Biochemist: The target is a PadR family transcriptional regulator from a Gemmatimonadota bacterium: MVTSSPSSGRGESRMPKESLGEFEALVLLAALRLGHEAYGLLIAEEIKAIAGRATARASVYVTLRRLEKKGLITTRHEKPEDAPNGKPRRFVQVEPEAVVLVGESRRALQRMWSGIEDVLGDA

The starting nanobody, numbered sequentially, is: DVQLQESGGGLVQAGGSLRLSCAASGSISRFDLIGWWRQAPGKEREFVARILSSGKVLLADSVKGRFTISIDSAENTLALQMNRLKPEDTAVYYCFALNGNEYWGQGTQVTVSS

A model of the two together, with the target as the first chain:
Amino acid sequence: MVTSSPSSGRGESRMPKESLGEFEALVLLAALRLGHEAYGLLIAEEIKAIAGRATARASVYVTLRRLEKKGLITTRHEKPEDAPNGKPRRFVQVEPEAVVLVGESRRALQRMWSGIEDVLGDA
Amino acid sequence: DVQLQESGGGLVQAGGSLRLSCAASGSISRFDLIGWWRQAPGKEREFVARILSSGKVLLADSVKGRFTISIDSAENTLALQMNRLKPEDTAVYYCFALNGNEYWGQGTQVTVSS
């Protein structure tokens, strides 16, 4: 006998507020490092420069949209008339909640890392 | 449209210094980012240093304390002062800039002998 129940049928995000995907964390960290200048192209370059990861511009934009939907960033669209090359930028500001989540993710990883440094080598 | 040209590379003994320059065909102030990447034989191109339009500097961990990146407004050039050079710094050094598009110079060879 199977009783019907709504399968979490709202279609909303299933991401817990307390966790970030790895690439989400990288995007947030890059935005924090760039400060008020952060926008998708620069975020992608910062990730490439520091983390050494090949990073498609499109992947960053998808991730920024997801983070904005979660309330973890806000964006401001540059007006076309203000854009230096006619290419308006979407500037990113990281919200305080996101800073907390990034910090918690780092600490959780540090705890899991503790005690196995020899197995992990000098990575 | 935009042209970047590196100069100042060469052969130097370990512990020595070199200064690289990158000349841009237009004002450097037009770029959101300008900087340096390098590529050693058989390796992928790696980040060295960059300056944002705000003046904010980033250096790769491997070069912090040894390299300095700067803009010479009078010459309209980007510079990389490289001190205490090591054989590991041997690479082709590329000037790189962004303003919505990516621009790369042709590269200048730096060889550090032990």

Structural biologist: Every structure and binding outcome here is computed rather than measured.

Biochemist: Relative to the starting design, would L33P+S53D+F96Y be expected to raise or lower binding?

Structural biologist: Lower it. In CDR1, Pro33 still rests against target Leu42. In CDR2, Asp53 trades serine's hydrogen bond to target Glu37 for a salt bridge with Arg89. But Tyr96 in CDR3 hardly reaches target Glu45, where phenylalanine packed, and binder Leu52 moves from target Leu34 to Leu42. The new ion pair apparently cannot offset the altered packing.

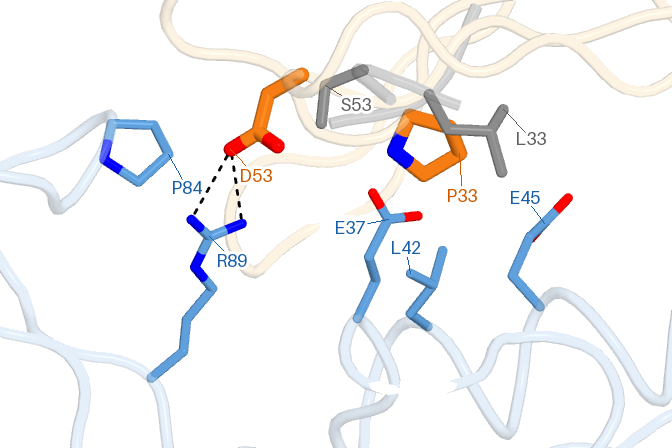
S53D and L33P are shown with target Glu37, Leu42 and Arg89, with old side chains gray, new ones orange and target residues blue. Throughout, dashed lines are the polar contacts of just the one model drawn; the text follows the consensus of the predictions, so the two can differ.

Biochemist: Would R50L+L52M+G100E tighten or loosen the grip?

Structural biologist: Loosen it sharply, by prediction, leaving no reliable pose. In CDR2, leucine cannot reproduce Arg50's salt bridge with target Glu46, and methionine replaces the Leu52 that lay against target Leu34. Glu100 adds charge where CDR3's glycine grazed target Leu41. Losing the salt bridge is one plausible cause.

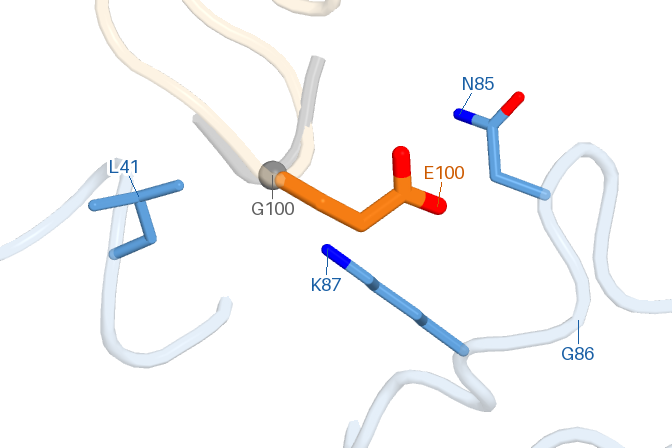
G100E is laid onto the earlier design's pose, near target Leu41, Asn85 and Lys87.

Biochemist: How does L58R+F96L stack up against the starting design?

Structural biologist: Far behind in predicted binding, with an uncertain placement. Leu58 in CDR2 made a hydrophobic contact with target Ile50, which a charged arginine may suit poorly. Leucine at 96 also lacks the broad ring that lay on target Glu45.

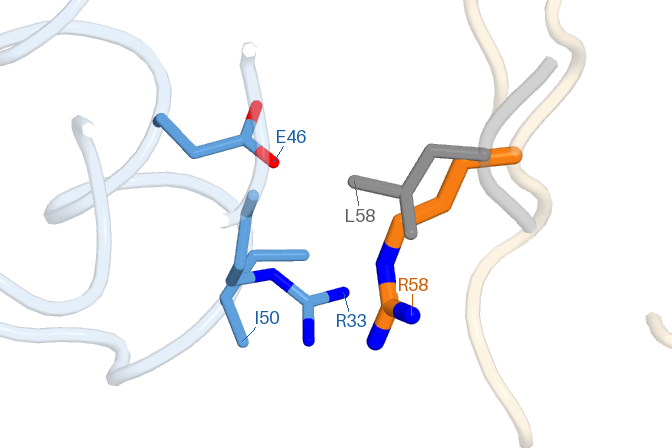
L58R is shown with target Arg33, Glu46 and Ile50.

Biochemist: How would you describe the impact of R50Y+L52M+L98Y?

Structural biologist: Strongly negative, the prediction says. The salt bridge to target Glu46 is again removed and the side chain facing Leu34 changed. In CDR3, tyrosine may be too bulky where Leu98 fitted against target Leu41 and Glu45, but there is no trustworthy pose to check.

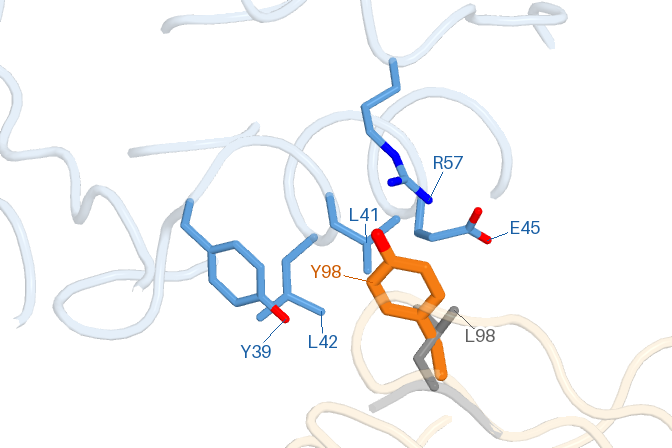
L98Y is laid onto the earlier design's pose, with target Leu41, Leu42 and Glu45.

Biochemist: Could D32S+L33I+R50S cost the binder some of its grip?

Structural biologist: Yes, the predicted grip loosens greatly, and the pose becomes doubtful. Asp32 in CDR1 hydrogen-bonds to and packs against target Tyr39 while pairing with Arg89. Serines at 32 and 50 cannot form the salt bridges to target Arg89 and Glu46, which may matter more than the conservative swap facing Leu42.

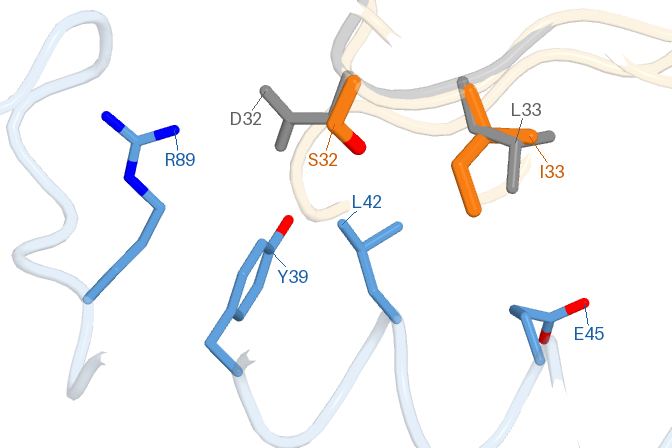
D32S and L33I are laid onto the earlier design's pose, with target Tyr39, Leu42 and Arg89.

Biochemist: Suppose someone swapped in L52F+L58F. Would that be an upgrade?

Structural biologist: No, a large predicted downgrade, with no convincing pose. The leucines contacted target Leu34 and Ile50. Phenylalanine is also hydrophobic, so size or shape is the likelier problem at one or both sites.

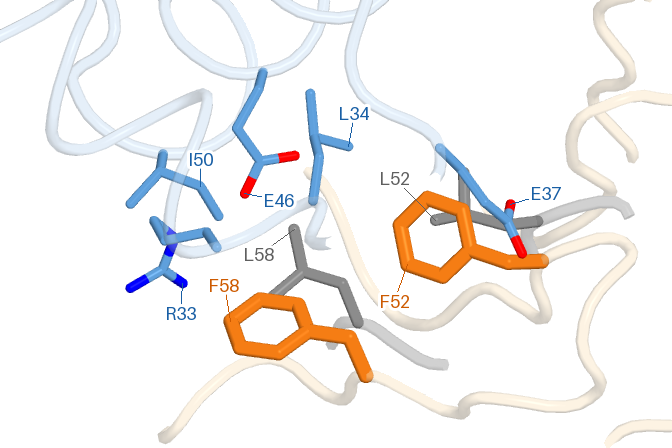
L52F and L58F are shown with target Leu34 and Ile50.

Biochemist: Would S54H+G100F be expected to raise or lower binding?

Structural biologist: Probably neither. In CDR2, His54 packs against target Glu37 where serine made a hydrogen bond, and Phe100 leans on target Lys87 where glycine only brushed Leu41. Both sites seem to have room for a ring, but the starting design remains the best so far.

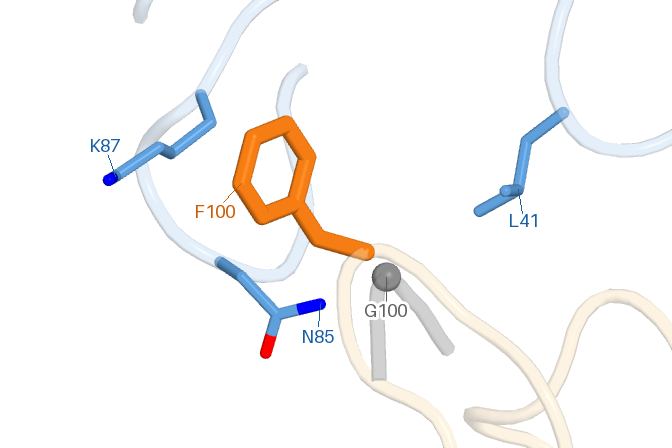
G100F is shown with target Leu41, Asn85 and Lys87.

Biochemist: Does D32T+F96V tighten or loosen the hold?

Structural biologist: The modelled hold loosens severely, and no dependable pose emerges. Threonine lacks the charge that paired Asp32 with target Arg89, and valine offers target Glu45 much less surface than Phe96 did. Either could be responsible.

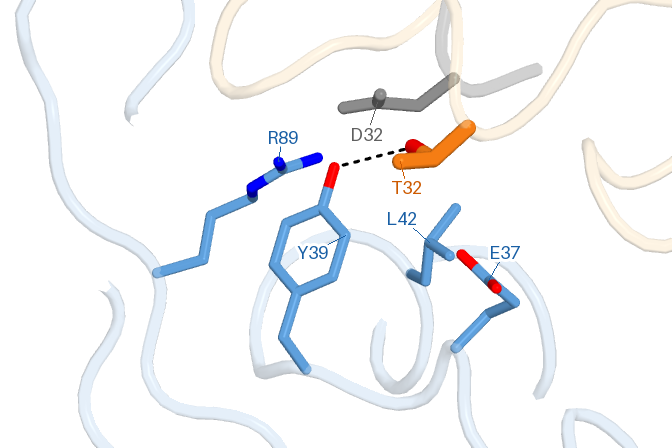
D32T is shown with target Tyr39, Leu42 and Arg89.

Biochemist: Where does R50N+K56W+F96K stand against the starting design?

Structural biologist: Far behind in predicted binding. Lys96 replaces ring packing with a salt bridge to target Glu45, but sits near the like-charged Lys48. Asn50 loses target Glu46, and Trp56 in CDR2 only skims target Arg33, much as lysine did. The binder shifts, and CDR2 gives up contacts with target Leu34, Glu37 and Ile50.

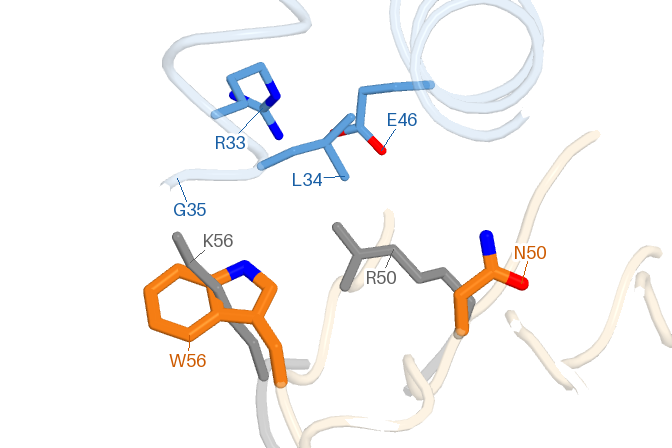
K56W and R50N are shown with target Arg33, Leu34 and Glu46.

Biochemist: What impact would L58A+G100S have?

Structural biologist: A positive one on predicted binding, making this the best design so far. Ala58 withdraws to a light touch on target Arg33 and Ile50, while framework Phe47 now packs against Ile50. Ser100's hydroxyl allows a hydrogen bond to target Asn85 that glycine lacked, and binder Asn99 gains a backbone hydrogen bond to target Tyr39. The binder may seat better, even with its Arg50 now near target Arg33.

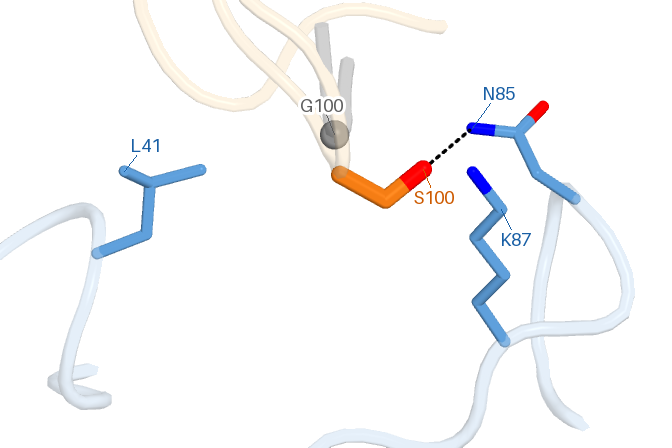
G100S is shown with target Leu41, Asn85 and Lys87.

Biochemist: On that new background, could L52V+N101F cost some grip?

Structural biologist: Yes, the predicted grip loosens. The shorter Val52 scarcely reaches target Leu34. In CDR3, Asn101 was hydrogen-bonded to target Lys87, whereas phenylalanine has no polar group to offer and finds no lasting contact.

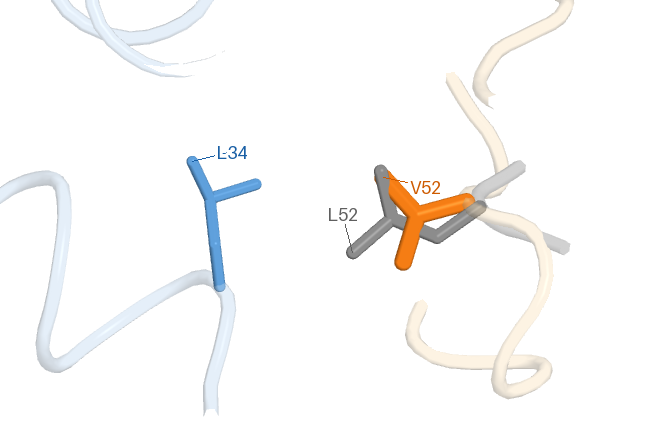
L52V is shown with target Leu34.

Biochemist: Would L52W+N101M be an upgrade?

Structural biologist: No, a steep downgrade in the prediction, with the placement unresolved. Tryptophan may crowd target Leu34, where leucine fitted, and methionine is a poor substitute for Asn101's hydrogen bond to target Lys87.

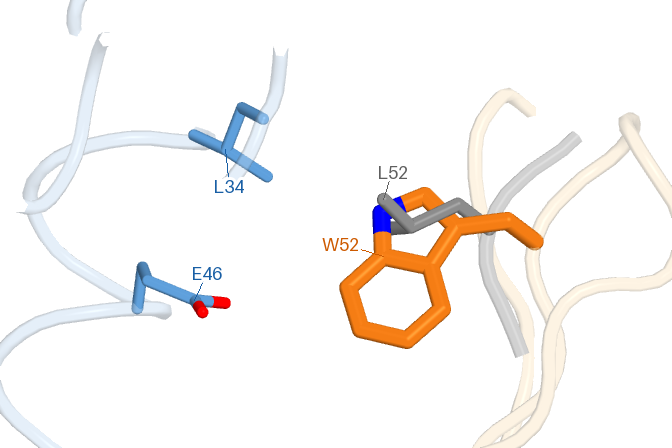
L52W is shown with target Leu34 and Glu46.

Biochemist: Relative to the best design so far, should L98I+N101D raise or lower binding?

Structural biologist: Raise it, by prediction, and both mutations carry forward. Ile98 keeps leucine's contacts with target Leu41 and Glu45 and adds Leu42. Asp101 turns the hydrogen bond with target Lys87 into a salt bridge and packs against it too. Binder Asn99 and Ser100 exchange partners, now bonding to target Asn85 and Tyr39 respectively. Better shape and charge matching could both contribute.

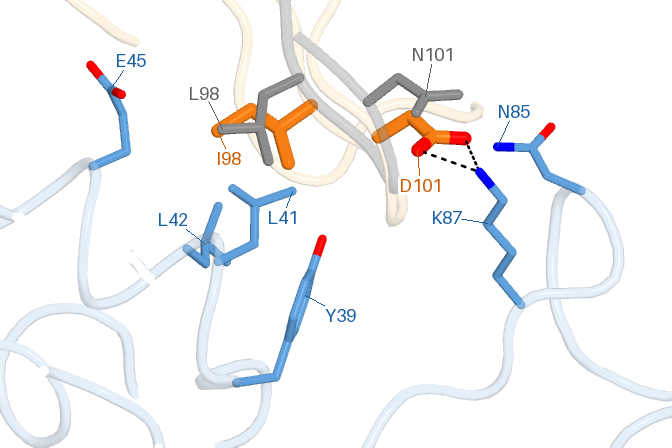
L98I and N101D are shown with target Leu41, Leu42, Glu45 and Lys87.

Biochemist: Would L52N+S53T+Y103L tighten or loosen the grip?

Structural biologist: Loosen it considerably, in the model. Polar Asn52 makes little contact with the hydrophobic target Leu34, Thr53 loses serine's hydrogen bond to target Glu37, and Leu103 in CDR3 loses tyrosine's to target Asn85. Binder Glu102 also comes off target Leu41.

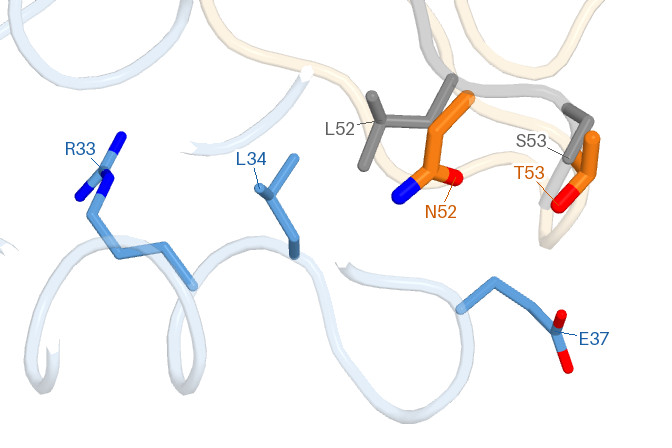
L52N and S53T are shown with target Arg33, Leu34 and Glu37.

Biochemist: How does N99L+S100G compare with the best design so far?

Structural biologist: Roughly level in predicted binding, so it is not kept. Leu99 gives up asparagine's side-chain hydrogen bond to target Asn85, retains the backbone one and packs on Pro84. Gly100 keeps the backbone bond to target Tyr39 but loses serine's bond to the Lys87 backbone. New packing may balance the polar losses.

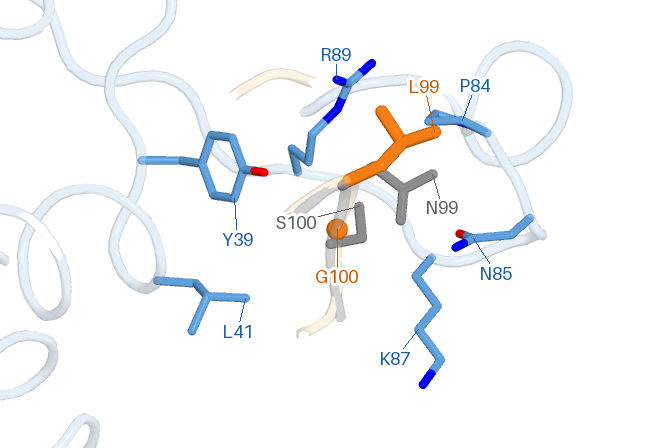
S100G and N99L are shown with target Tyr39, Pro84, Asn85 and Lys87.

Biochemist: And the impact of N99L+S100T+Y103R?

Structural biologist: Negligible, by prediction, so nothing carries over. Leu99 again meets target Pro84, but both it and Arg103 lose the hydrogen bonds to Asn85. Thr100 still bonds to target Tyr39, and trades the hydrogen bond to Lys87 for packing on Pro84, Lys87 and Arg89. This target loop seems to accept either kind of contact.

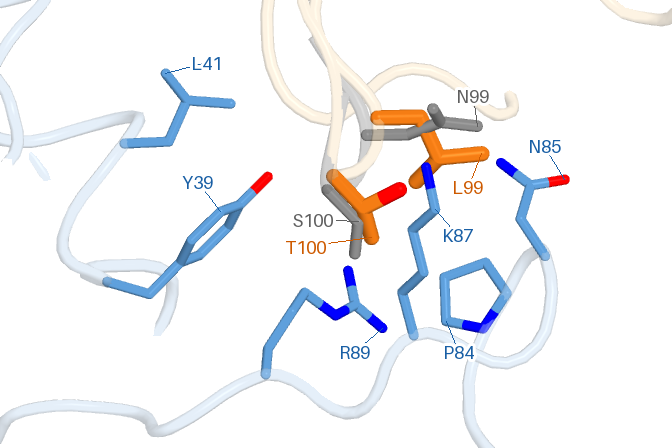
S100T and N99L are shown with target Tyr39, Pro84, Lys87 and Arg89.

Biochemist: Could R30S+L33M+N99L cost any grip?

Structural biologist: No, the predicted grip tightens, giving a new best design so far. The longer, flexible Met33 keeps leucine's contact with target Leu42 and extends to Glu45. Leu99 exchanges hydrogen bonds with target Asn85 for packing on Pro84, and binder Glu102 leaves target Leu41. Position 30 in CDR1 makes no persistent contact before or after. Methionine's reach is an appealing explanation, but no variant isolates it.

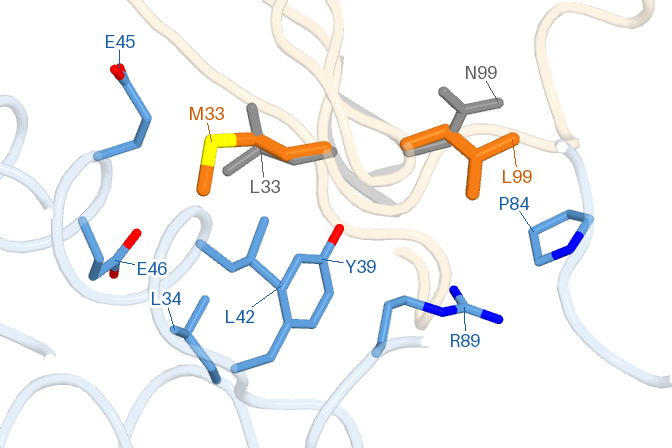
N99L and L33M are shown with target Leu42, Glu45 and Pro84.

Biochemist: Suppose someone swapped in K56D+D101E. Is that an upgrade?

Structural biologist: No, the prediction is more of a wash, and neither is kept. Asp56 loses lysine's hydrogen bond to the backbone of target Arg33. Glu101 preserves the salt bridge with target Lys87 and adds packing there, while binder Glu102 regains target Leu41. Either acid seems to serve at 101.

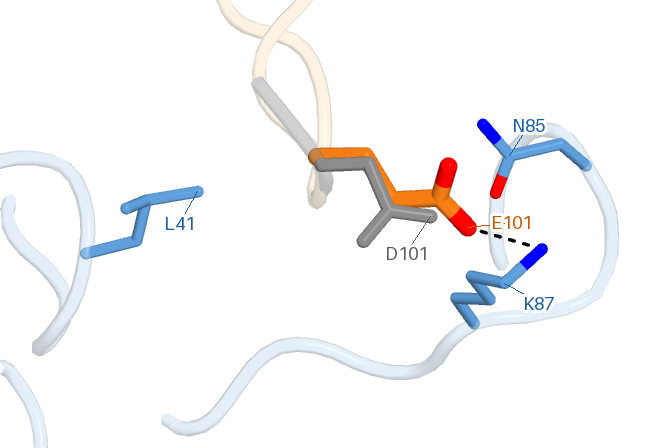
D101E is shown with target Leu41, Asn85 and Lys87.

Biochemist: Which design comes out best overall?

Structural biologist: The one carrying R30S+L33M+L58A+L98I+N99L+G100S+N101D, with a confidently modelled interface and far better predicted binding than the start: DVQLQESGGGLVQAGGSLRLSCAASGSISSFDMIGWWRQAPGKEREFVARILSSGKVALADSVKGRFTISIDSAENTLALQMNRLKPEDTAVYYCFAILSDEYWGQGTQVTVSS

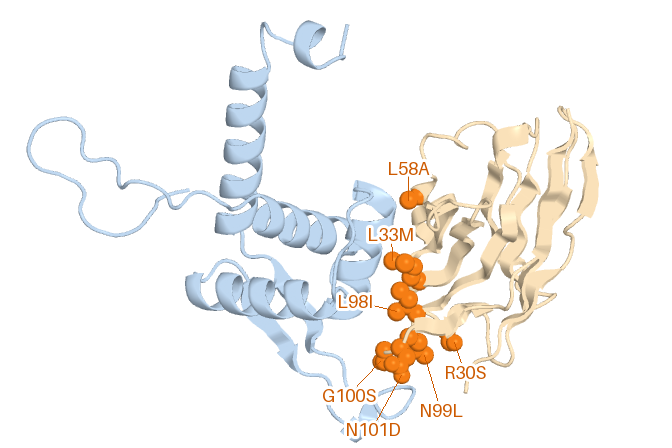
The final complex has the target in pale blue, the binder in pale orange and the side chains that differ from the start as orange spheres.

Biochemist: What does this target want from a binder?

Structural biologist: The predictions favor matched charges around a closely fitted hydrophobic patch. The binder's Asp32 pairs with target Arg89 and holds Tyr39, its Arg50 pairs with Glu46, and an acid at 101 pairs with Lys87.

Against the target's helices, they favor medium-sized hydrophobic side chains: binder Met33 and Ile98 over Leu42 and Glu45, with Ile98 also on Leu41, and Leu52 on Leu34. Framework Trp37 and Phe47 cover target Ala49, with Trp37 also on Lys48, and a small residue suits binder position 58. The CDR3 tip is more forgiving, with Leu99 on target Pro84 and Ser100 bonding to Tyr39 and Lys87.

They argue against neutralizing binder Asp32 or Arg50, replacing Leu52 or Phe96, or putting a bulkier residue at 58 or a hydrophobic one at 101. Every variant with such a mutation is predicted to bind worse, although each carries other mutations too, so these cautions are inferences.